Side-chain preferences of a minibinder against a bacterial DUF86 domain-containing protein

A phenylalanine lies at the heart of the site considered here, on a bacterial DUF86 domain-containing protein. Aliphatic side chains surround its ring to form a largely helical, hydrophobic surface with polar residues along the rim.

The target sequence is: MNRDKVYIEHIIECIEKVEEMSLEGKGAFLDNYKVRDVILRNLQVMAESTQRISQDMKESNPNVKWSQISGFRNVLVHEYMGLDMELVWAVIENDIPILKKTIKNISKKL

The starting binder, 63 residues long, is: MIKKYKKIIKQLKKDLKEAEANNDTSWSKAIIASIKKLLKYYRMLLRRARRGEGGGDDDDDLA

Structure prediction before any mutation:
């Protein structure tokens, strides 16, 4: 059984939830803890799933920033302490769409 | 308590070096900024814990 397929699908689900909640806008993300907490939780679960992807899959897809996503998860586990929410929003705007496109392409090939 | 904070600080310093080596995305910028704030916080907690326990033979080099 290809465990990577399960984690890839889970990553996509988490990204879609982040994007859905992000439609509330940057202002809601910064000011509404319910919107923010849903987004941050799904980002954390997404990042945890990328840590579980096999080394072979990661080596076959070097355009994904596996180590940076893993580093992001490692700061999220401090109960969101120390997060710069403006910079997290920049990840949502700039890097999440790139990740989604790449992960969906990987999913099509499984 | 002192051992816990020292372990966290050690891991954060390692994570910071890795993030700075690959500082080319919003991921990296968010990670670096967060780690610097976390280091400031845990170093403060470590200093408070040492004042309460009197310090001693711990390896507490925070450099």
């Amino acid at each position: 059984m290809n465990r990577d397929k399960v984690y890839i699908e889970h990553i996509i689900e988490c990204i879609e939830k982040v994007e859905e909640m992000s439609l509330e806008g940057k202002g809601a993300f910064l000011d509404n803890y319910k919107v923010r907490d849903v987004i941050l939780r799904n980002l954390q679960v997404m990042a945890e799933s990328t840590q579980r992807i096999s080394q072979d899959m990661k080596e076959s897809n070097p355009n994904v920033k596996w180590s940076q996503i893993s580093g992001f998860r490692n700061v999220l586990v401090h109960e969101y302490m120390g997060l710069d929410m403006e910079l997290v929003w920049a990840v949502i705007e700039n890097d999440i769409p790139i990740l989604k496109k790449t992960i969906k392409n990987i999913s099509k090939k499984l | 308590m002192i051992k816990k904070y020292k372990k966290i600080i050690k891991q954060l310093k390692k994570d910071l070096k890795e993030a700075e080596a690959n500082n080319d995305t919003s991921w990296s910028k968010a990670i670096i900024a967060s780690i610097k704030k976390l280091l400031k916080y845990y170093r403060m907690l470590l200093r408070r814990a040492r004042r309460g326990e009197g310090g001693g033979d711990d390896d507490d080099d925070l450099a």

All structures described here, and all gains, losses and ties in binding, are computed rather than measured. In the starting model, the binder's second helix runs along the site. At one end, binder Trp27, Ala30 and Ile31 gather around target Phe72, and at the other, binder Leu38, Tyr41 and Tyr42 cover the region of target His78 and Met81. Each mutant is built from and compared with the current lead, initially this design.

The mutant K29E + A33N alters the second helix, where binder Lys29 grazes target Leu87 and binder Ala33 grazes target Gly82 and Leu87. In this variant, predicted recognition of the target is about equal to that of the current lead, and neither mutation is kept. Both new side chains rest against target Leu87, while binder Ser28 loses its hydrogen bond to target Gln68. The added contact may be too peripheral to matter, or offset by that loss.

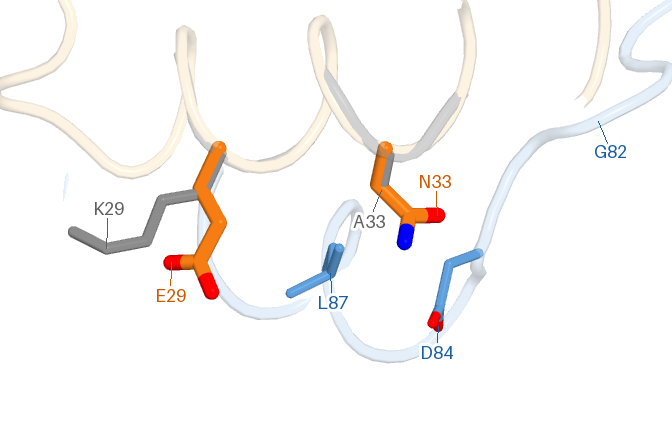
K29E + A33N is shown with old side chains in gray, new ones in orange, and target Gly82, Asp84 and Leu87 in blue. The close-ups each come from a single predicted structure, whose polar contacts are dashed; the description keeps to bonds found in a majority of the models.

S26D + S34D replaces two binder serines. Ser26 lies against target Ala90 and Val91 and hydrogen bonds to target Asn94 and, through the backbone, Asp95. Ser34 meets target Val75 and Leu83 and bonds to the backbone of target Gly82. The computed verdict is a severely impaired binder, and the pair is discarded. No reliable bound arrangement emerges. Carboxylates are plausibly costly to bury near target Asp95 and a backbone carbonyl, although either mutation could be responsible.

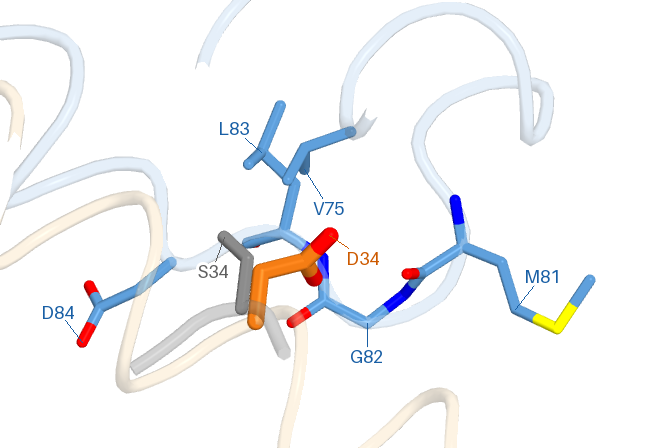
S34D is shown with target Val75 and the loop from Met81 to Asp84.

In E18D + S28A, the binder gives up Glu18, which brushes target Ser67 from the first helix, and Ser28, which hydrogen bonds to target Gln68. The pair pushes predicted binding sharply upward and becomes the current lead. Asp18 now hydrogen bonds to target Ser67, binder Asp15 engages target Gly71 and Asn74, and binder Trp27 reaches target Met46. Binder Ala28, Asp24 and Thr25 make less contact with target Gln68. The smaller side chains may let the first helix settle closer, but their contributions cannot be separated.

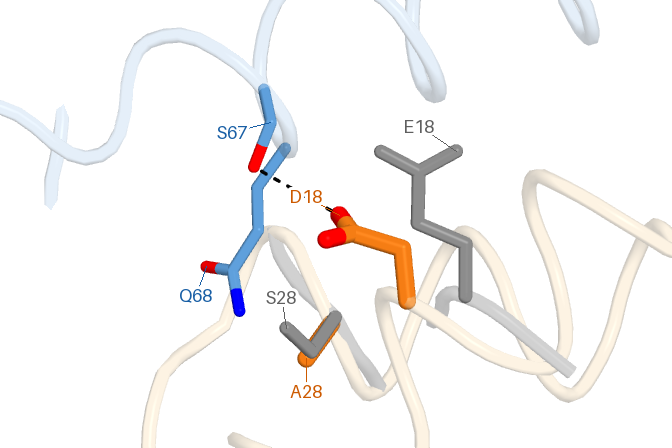
E18D + S28A is shown beside target Ser67 and Gln68.

D18K + K29Y changes binder Asp18, the partner of target Ser67, and binder Lys29, at the fringe of target Leu87. Where these mutations are made, modelled affinity falls steeply, so the lead is unchanged. Lys18 finds no lasting partner, and Tyr29 remains marginal. Binder Asp15 also leaves target Gly71 and Asn74, and binder Ala30 leaves target Leu87. A long, positive side chain probably cannot hold the first helix as the short aspartate does, though the tyrosine may contribute.

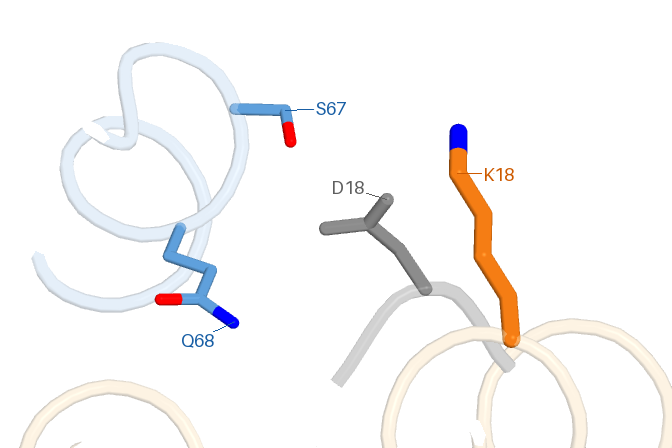
D18K is shown beside target Ser67 and Gln68.

L12F + G56P involves binder Leu12, which only skims target His78, and binder Gly56, in a loop outside the interface. Under these mutations, the interface is expected to become stronger, and both are carried forward. Phe12 lies against target Asn74 and His78, Pro56 stays unengaged, and binder Thr25 loses contact with target Lys65. The larger ring plausibly fills a gap beside the histidine, although an indirect effect of the proline is not excluded.

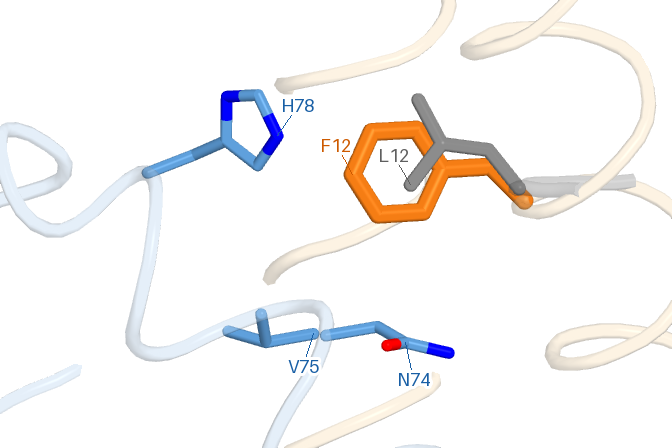
L12F is shown with target Asn74, Val75 and His78.

K14A + L62F alters binder Lys14 in the first helix and Leu62 in the tail, neither of which consistently meets the target. Predicted recognition in this variant roughly matches that of the current lead, which is retained. The new residues are equally uninvolved, suggesting that these positions matter little to the interface.

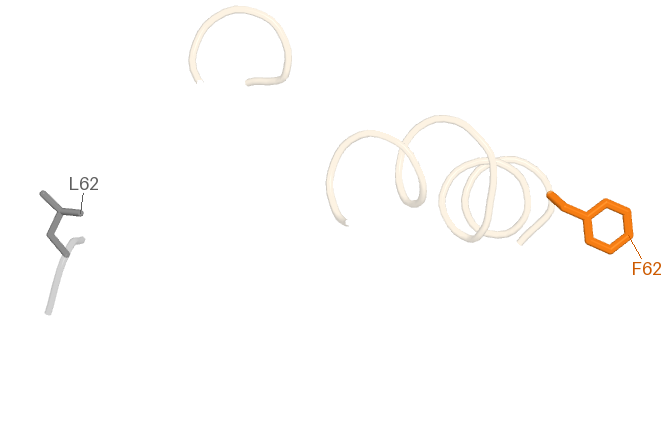
L62F is shown with the old binder laid onto the new pose and no target residue near enough to draw.

I8N + A19T changes two first-helix residues of the binder: Ile8, which leans on target His78, and Ala19, which grazes target Gln68. The predicted verdict is a greatly impaired binder, and the mutant is dropped. Neither replacement holds a target contact. Although binder Thr25 regains target Lys65, binder Phe12, Asp15 and Asp18 lose contacts with target Asn74, Gly71 and Ser67, respectively. The first helix appears to loosen, perhaps because asparagine removes hydrophobic surface and both new residues are poorer helix formers.

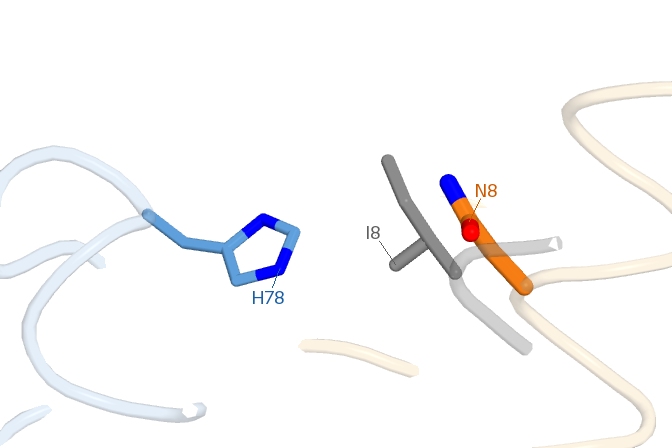
I8N is shown next to target His78.

The single mutation A30V enlarges a binder residue seated against target Phe72 and Leu87. It moves computed binding upward and joins the current lead. Val30 keeps both contacts and also reaches target Val88. Its additional methyl groups most likely fill spare room in the hydrophobic surface without displacing their neighbours.

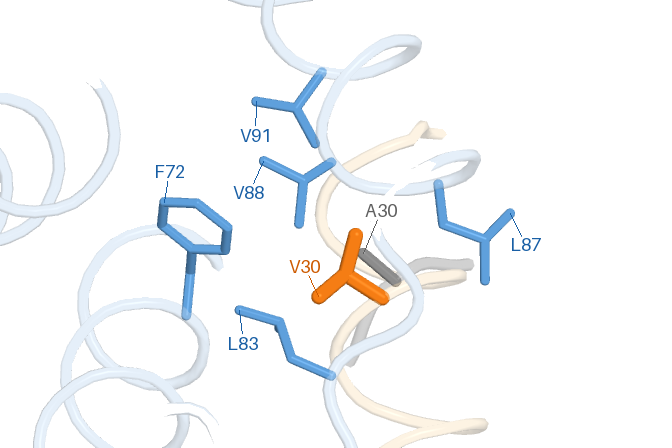
A30V is shown among target Phe72, Leu83, Leu87, Val88 and Val91.

T25D + Y42L replaces binder Thr25, a loop residue hydrogen bonded to target Gln68, and binder Tyr42, which bonds to target His78 and lies against it and Met81. With these changes, predicted affinity drops heavily, and neither is kept. Asp25 forms a salt bridge with target Lys65, but Leu42 is disengaged. Binder Trp27 loses target Met46 and its backbone bond to target Asp95, and binder Val30 loses target Val88. The new charge pair apparently cannot compensate for the missing tyrosine and the disturbed core.

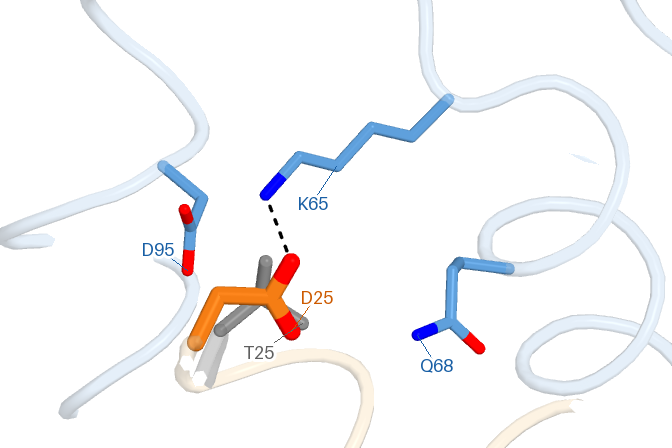
T25D is shown with target Lys65, Gln68 and Asp95.

F12H + S34N affects binder Phe12, which covers target Asn74 and His78, and binder Ser34, which touches target Val75 and bonds to the Gly82 backbone. Under this pair, the modelled interface becomes much weaker, and the lead stands. His12 has no stable contact, and binder Ile8 and Asp15 lose theirs. Asn34 meets target Val75 and Glu79 but lacks the serine's hydrogen bond. A more polar ring at position 12, crowding at position 34, or both could explain the result.

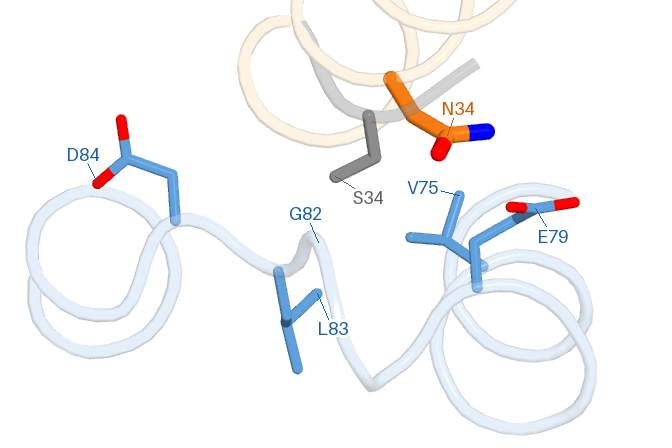
S34N is shown with target Val75, Glu79, Gly82, Leu83 and Asp84.

In I35Y + K37R, the binder residues replaced are Ile35, in contact with target Val75, and Lys37, in contact with target Gly82. Recognition is predicted to be far poorer than in the current lead, so the mutant is set aside. Tyr35 retains target Val75 and hydrogen bonds to target Asn74 and the Gly71 backbone, while Arg37 only skims the target loop. Binder Asp15 loses those same partners, Gly71 and Asn74, and binder Ile8 leaves target His78. The tyrosine may therefore gain its bonds by displacing the first helix.

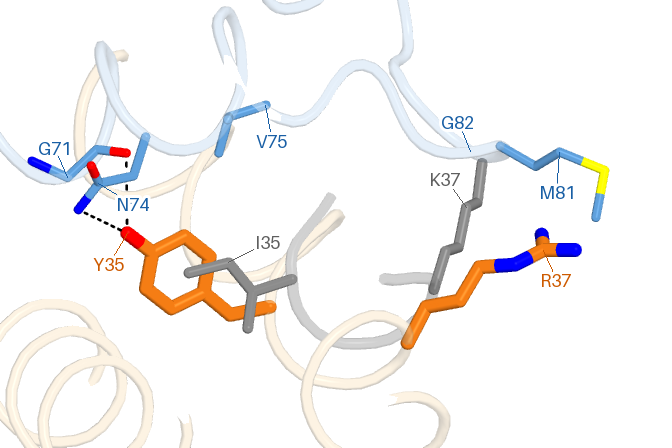
I35Y + K37R is shown with target Gly71, Asn74, Val75, Met81 and Gly82.

K37Y changes only the binder lysine that rests on target Gly82. The computed verdict is an essentially equivalent binder, and the mutation is not adopted. Tyr37 spreads across target Met81 and Gly82, while binder Phe12 loses target Asn74. This edge position seems to accommodate a ring without net benefit.

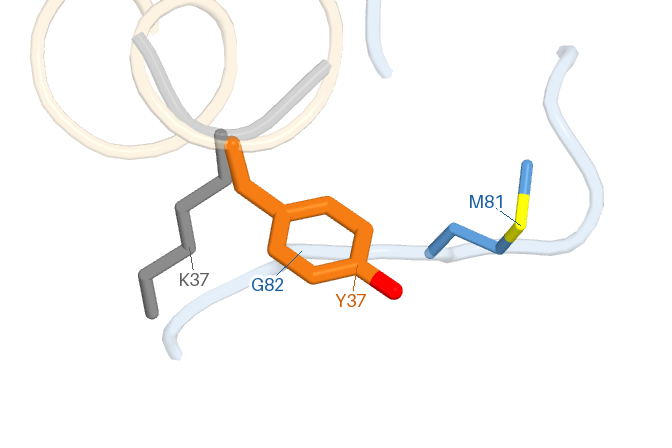
K37Y is shown beside target Met81 and Gly82.

N22D + W27D alters binder Asn22, which makes a backbone hydrogen bond to target Gln68, and binder Trp27. The tryptophan is enclosed by target Met46, Gln68, Ile69, Phe72, Val91, Asp95, Ile96 and Leu99. The pair drives predicted binding far downward and is rejected. The binder can no longer be placed with confidence, so its new contacts are unknown. Exchanging a large indole for a small charged group in a hydrophobic pocket is the likeliest cause, though it is not tested alone.

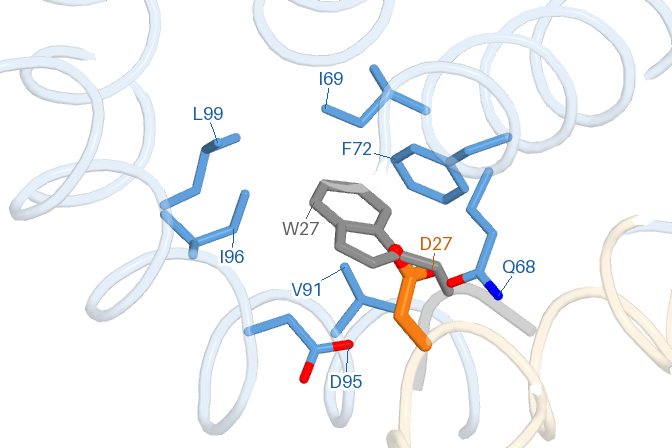
W27D is shown among target Gln68, Ile69, Phe72, Val91, Asp95, Ile96 and Leu99.

A28H + K29L changes binder Ala28 and Lys29, which make glancing contact with target Gln68 and Leu87, respectively. Where both are made, expected affinity declines sharply, and the lead is retained. His28 remains marginal, Leu29 settles against target Leu87, and binder Asp24 gains a salt bridge to target Lys65. However, binder Trp27 loses target Met46 and binder Val30 loses target Val88. Gains at the rim may come at the price of shallower seating in the core.

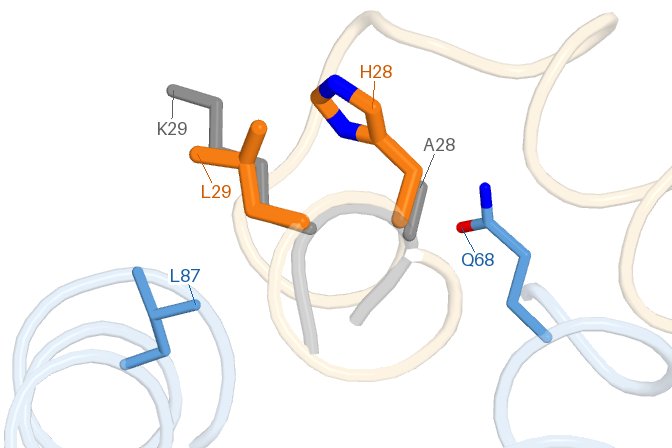
A28H + K29L is shown with target Gln68 and Leu87.

D18N + L38I modifies binder Asp18, hydrogen bonded to target Ser67, and binder Leu38, which lies against target Val75 and Met81. Under these mutations, the interface is predicted to weaken, and neither is kept. Asn18 merely brushes target Ser67 and Gln68, and Ile38 has only a faint contact with target His78. Although both substitutions preserve size, the charge at position 18 or the branching at position 38 appears to matter.

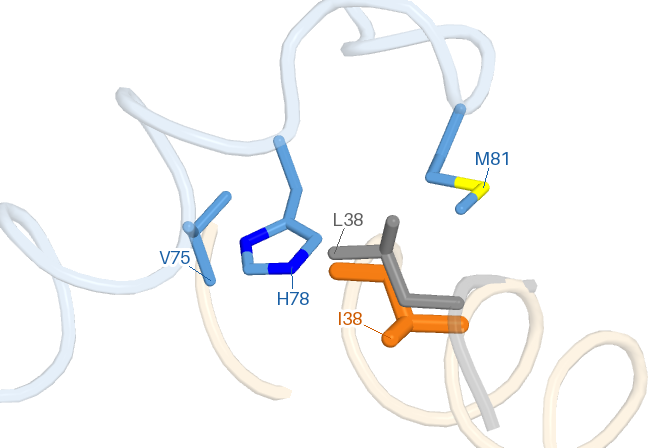
L38I is shown with target Val75, His78 and Met81.

K14A + S26G trims binder Lys14, which has no regular target partner, and binder Ser26, which contacts target Ala90, Val91, Asn94 and Asp95. Modelled recognition in this variant is about level with the current lead, which stays in place. Gly26 keeps only the backbone bond to target Asp95, binder Trp27 loses its own bond to that residue, and binder Lys29 gains contact with target Leu87. Given the earlier aspartate mutant, position 26 may need to be small and uncharged more than it needs a hydroxyl.

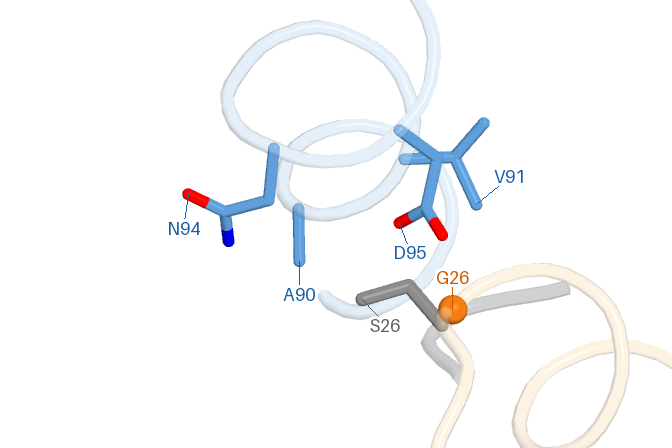
S26G is shown with target Ala90, Val91, Asn94 and Asp95.

V30A + D57T shortens binder Val30, which touches target Phe72, Leu87 and Val88, and replaces binder Asp57, a tail residue outside the interface. The predicted verdict is an impaired binder, and the pair is discarded. Ala30 keeps target Phe72 and Leu87 but falls short of Val88, while Thr57 remains unengaged. This mirrors the single A30V mutant and supports the inference that valine fills useful space.

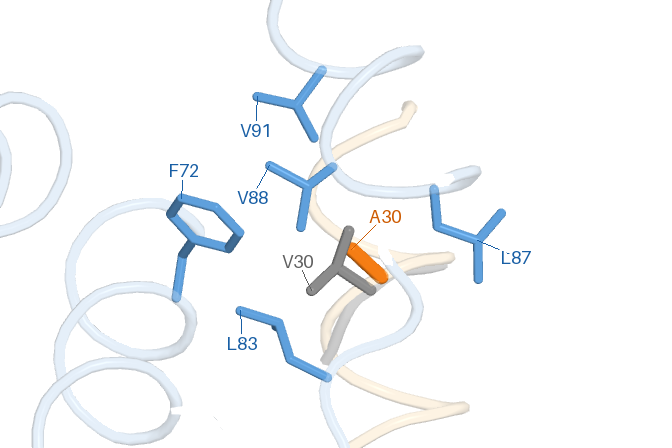
V30A is shown among target Phe72, Leu83, Leu87, Val88 and Val91.

The best design overall carries L12F + E18D + S28A + A30V + G56P. Its interface is confidently modelled, and it is predicted to bind far better than the starting design.

Its sequence is: MIKKYKKIIKQFKKDLKDAEANNDTSWAKVIIASIKKLLKYYRMLLRRARRGEGGPDDDDDLA

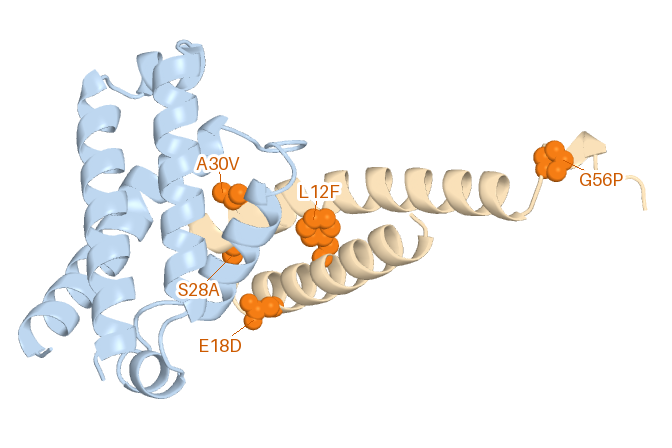
The whole final complex is shown with the target in pale blue, the binder in pale orange, and side chains that differ from the start as orange spheres.

Taken together, the predictions favor a binder whose second helix fits closely into the hydrophobic surface around target Phe72. Binder Trp27 occupies the main pocket, supported by Ile31 and by valine rather than alanine at position 30, the only gain traced to a single mutation. Small, uncharged residues suit binder positions 26 and 28, and serine at 34 supplies a hydrogen bond to the target Gly82 backbone. Farther along, binder Ile35, Leu38, Tyr41 and Tyr42 cover target Val75, His78 and Met81. The first helix appears to provide a second line of contact, with hydrophobic Ile8 and Phe12 against target His78, and the short carboxylates of Asp15 and Asp18 bonded to target Asn74 and Ser67.

Although they rest mostly on paired mutations, the predictions argue against acidic residues at binder positions 26, 27 and 34, polar replacements at 8 and 12, and added bulk at 28 and 35. Changes at binder positions 14, 29, 33, 37 and 62 show no predicted benefit. New salt bridges and hydrogen bonds at the rim are not favored when they come with a less well seated core or a loosened first helix.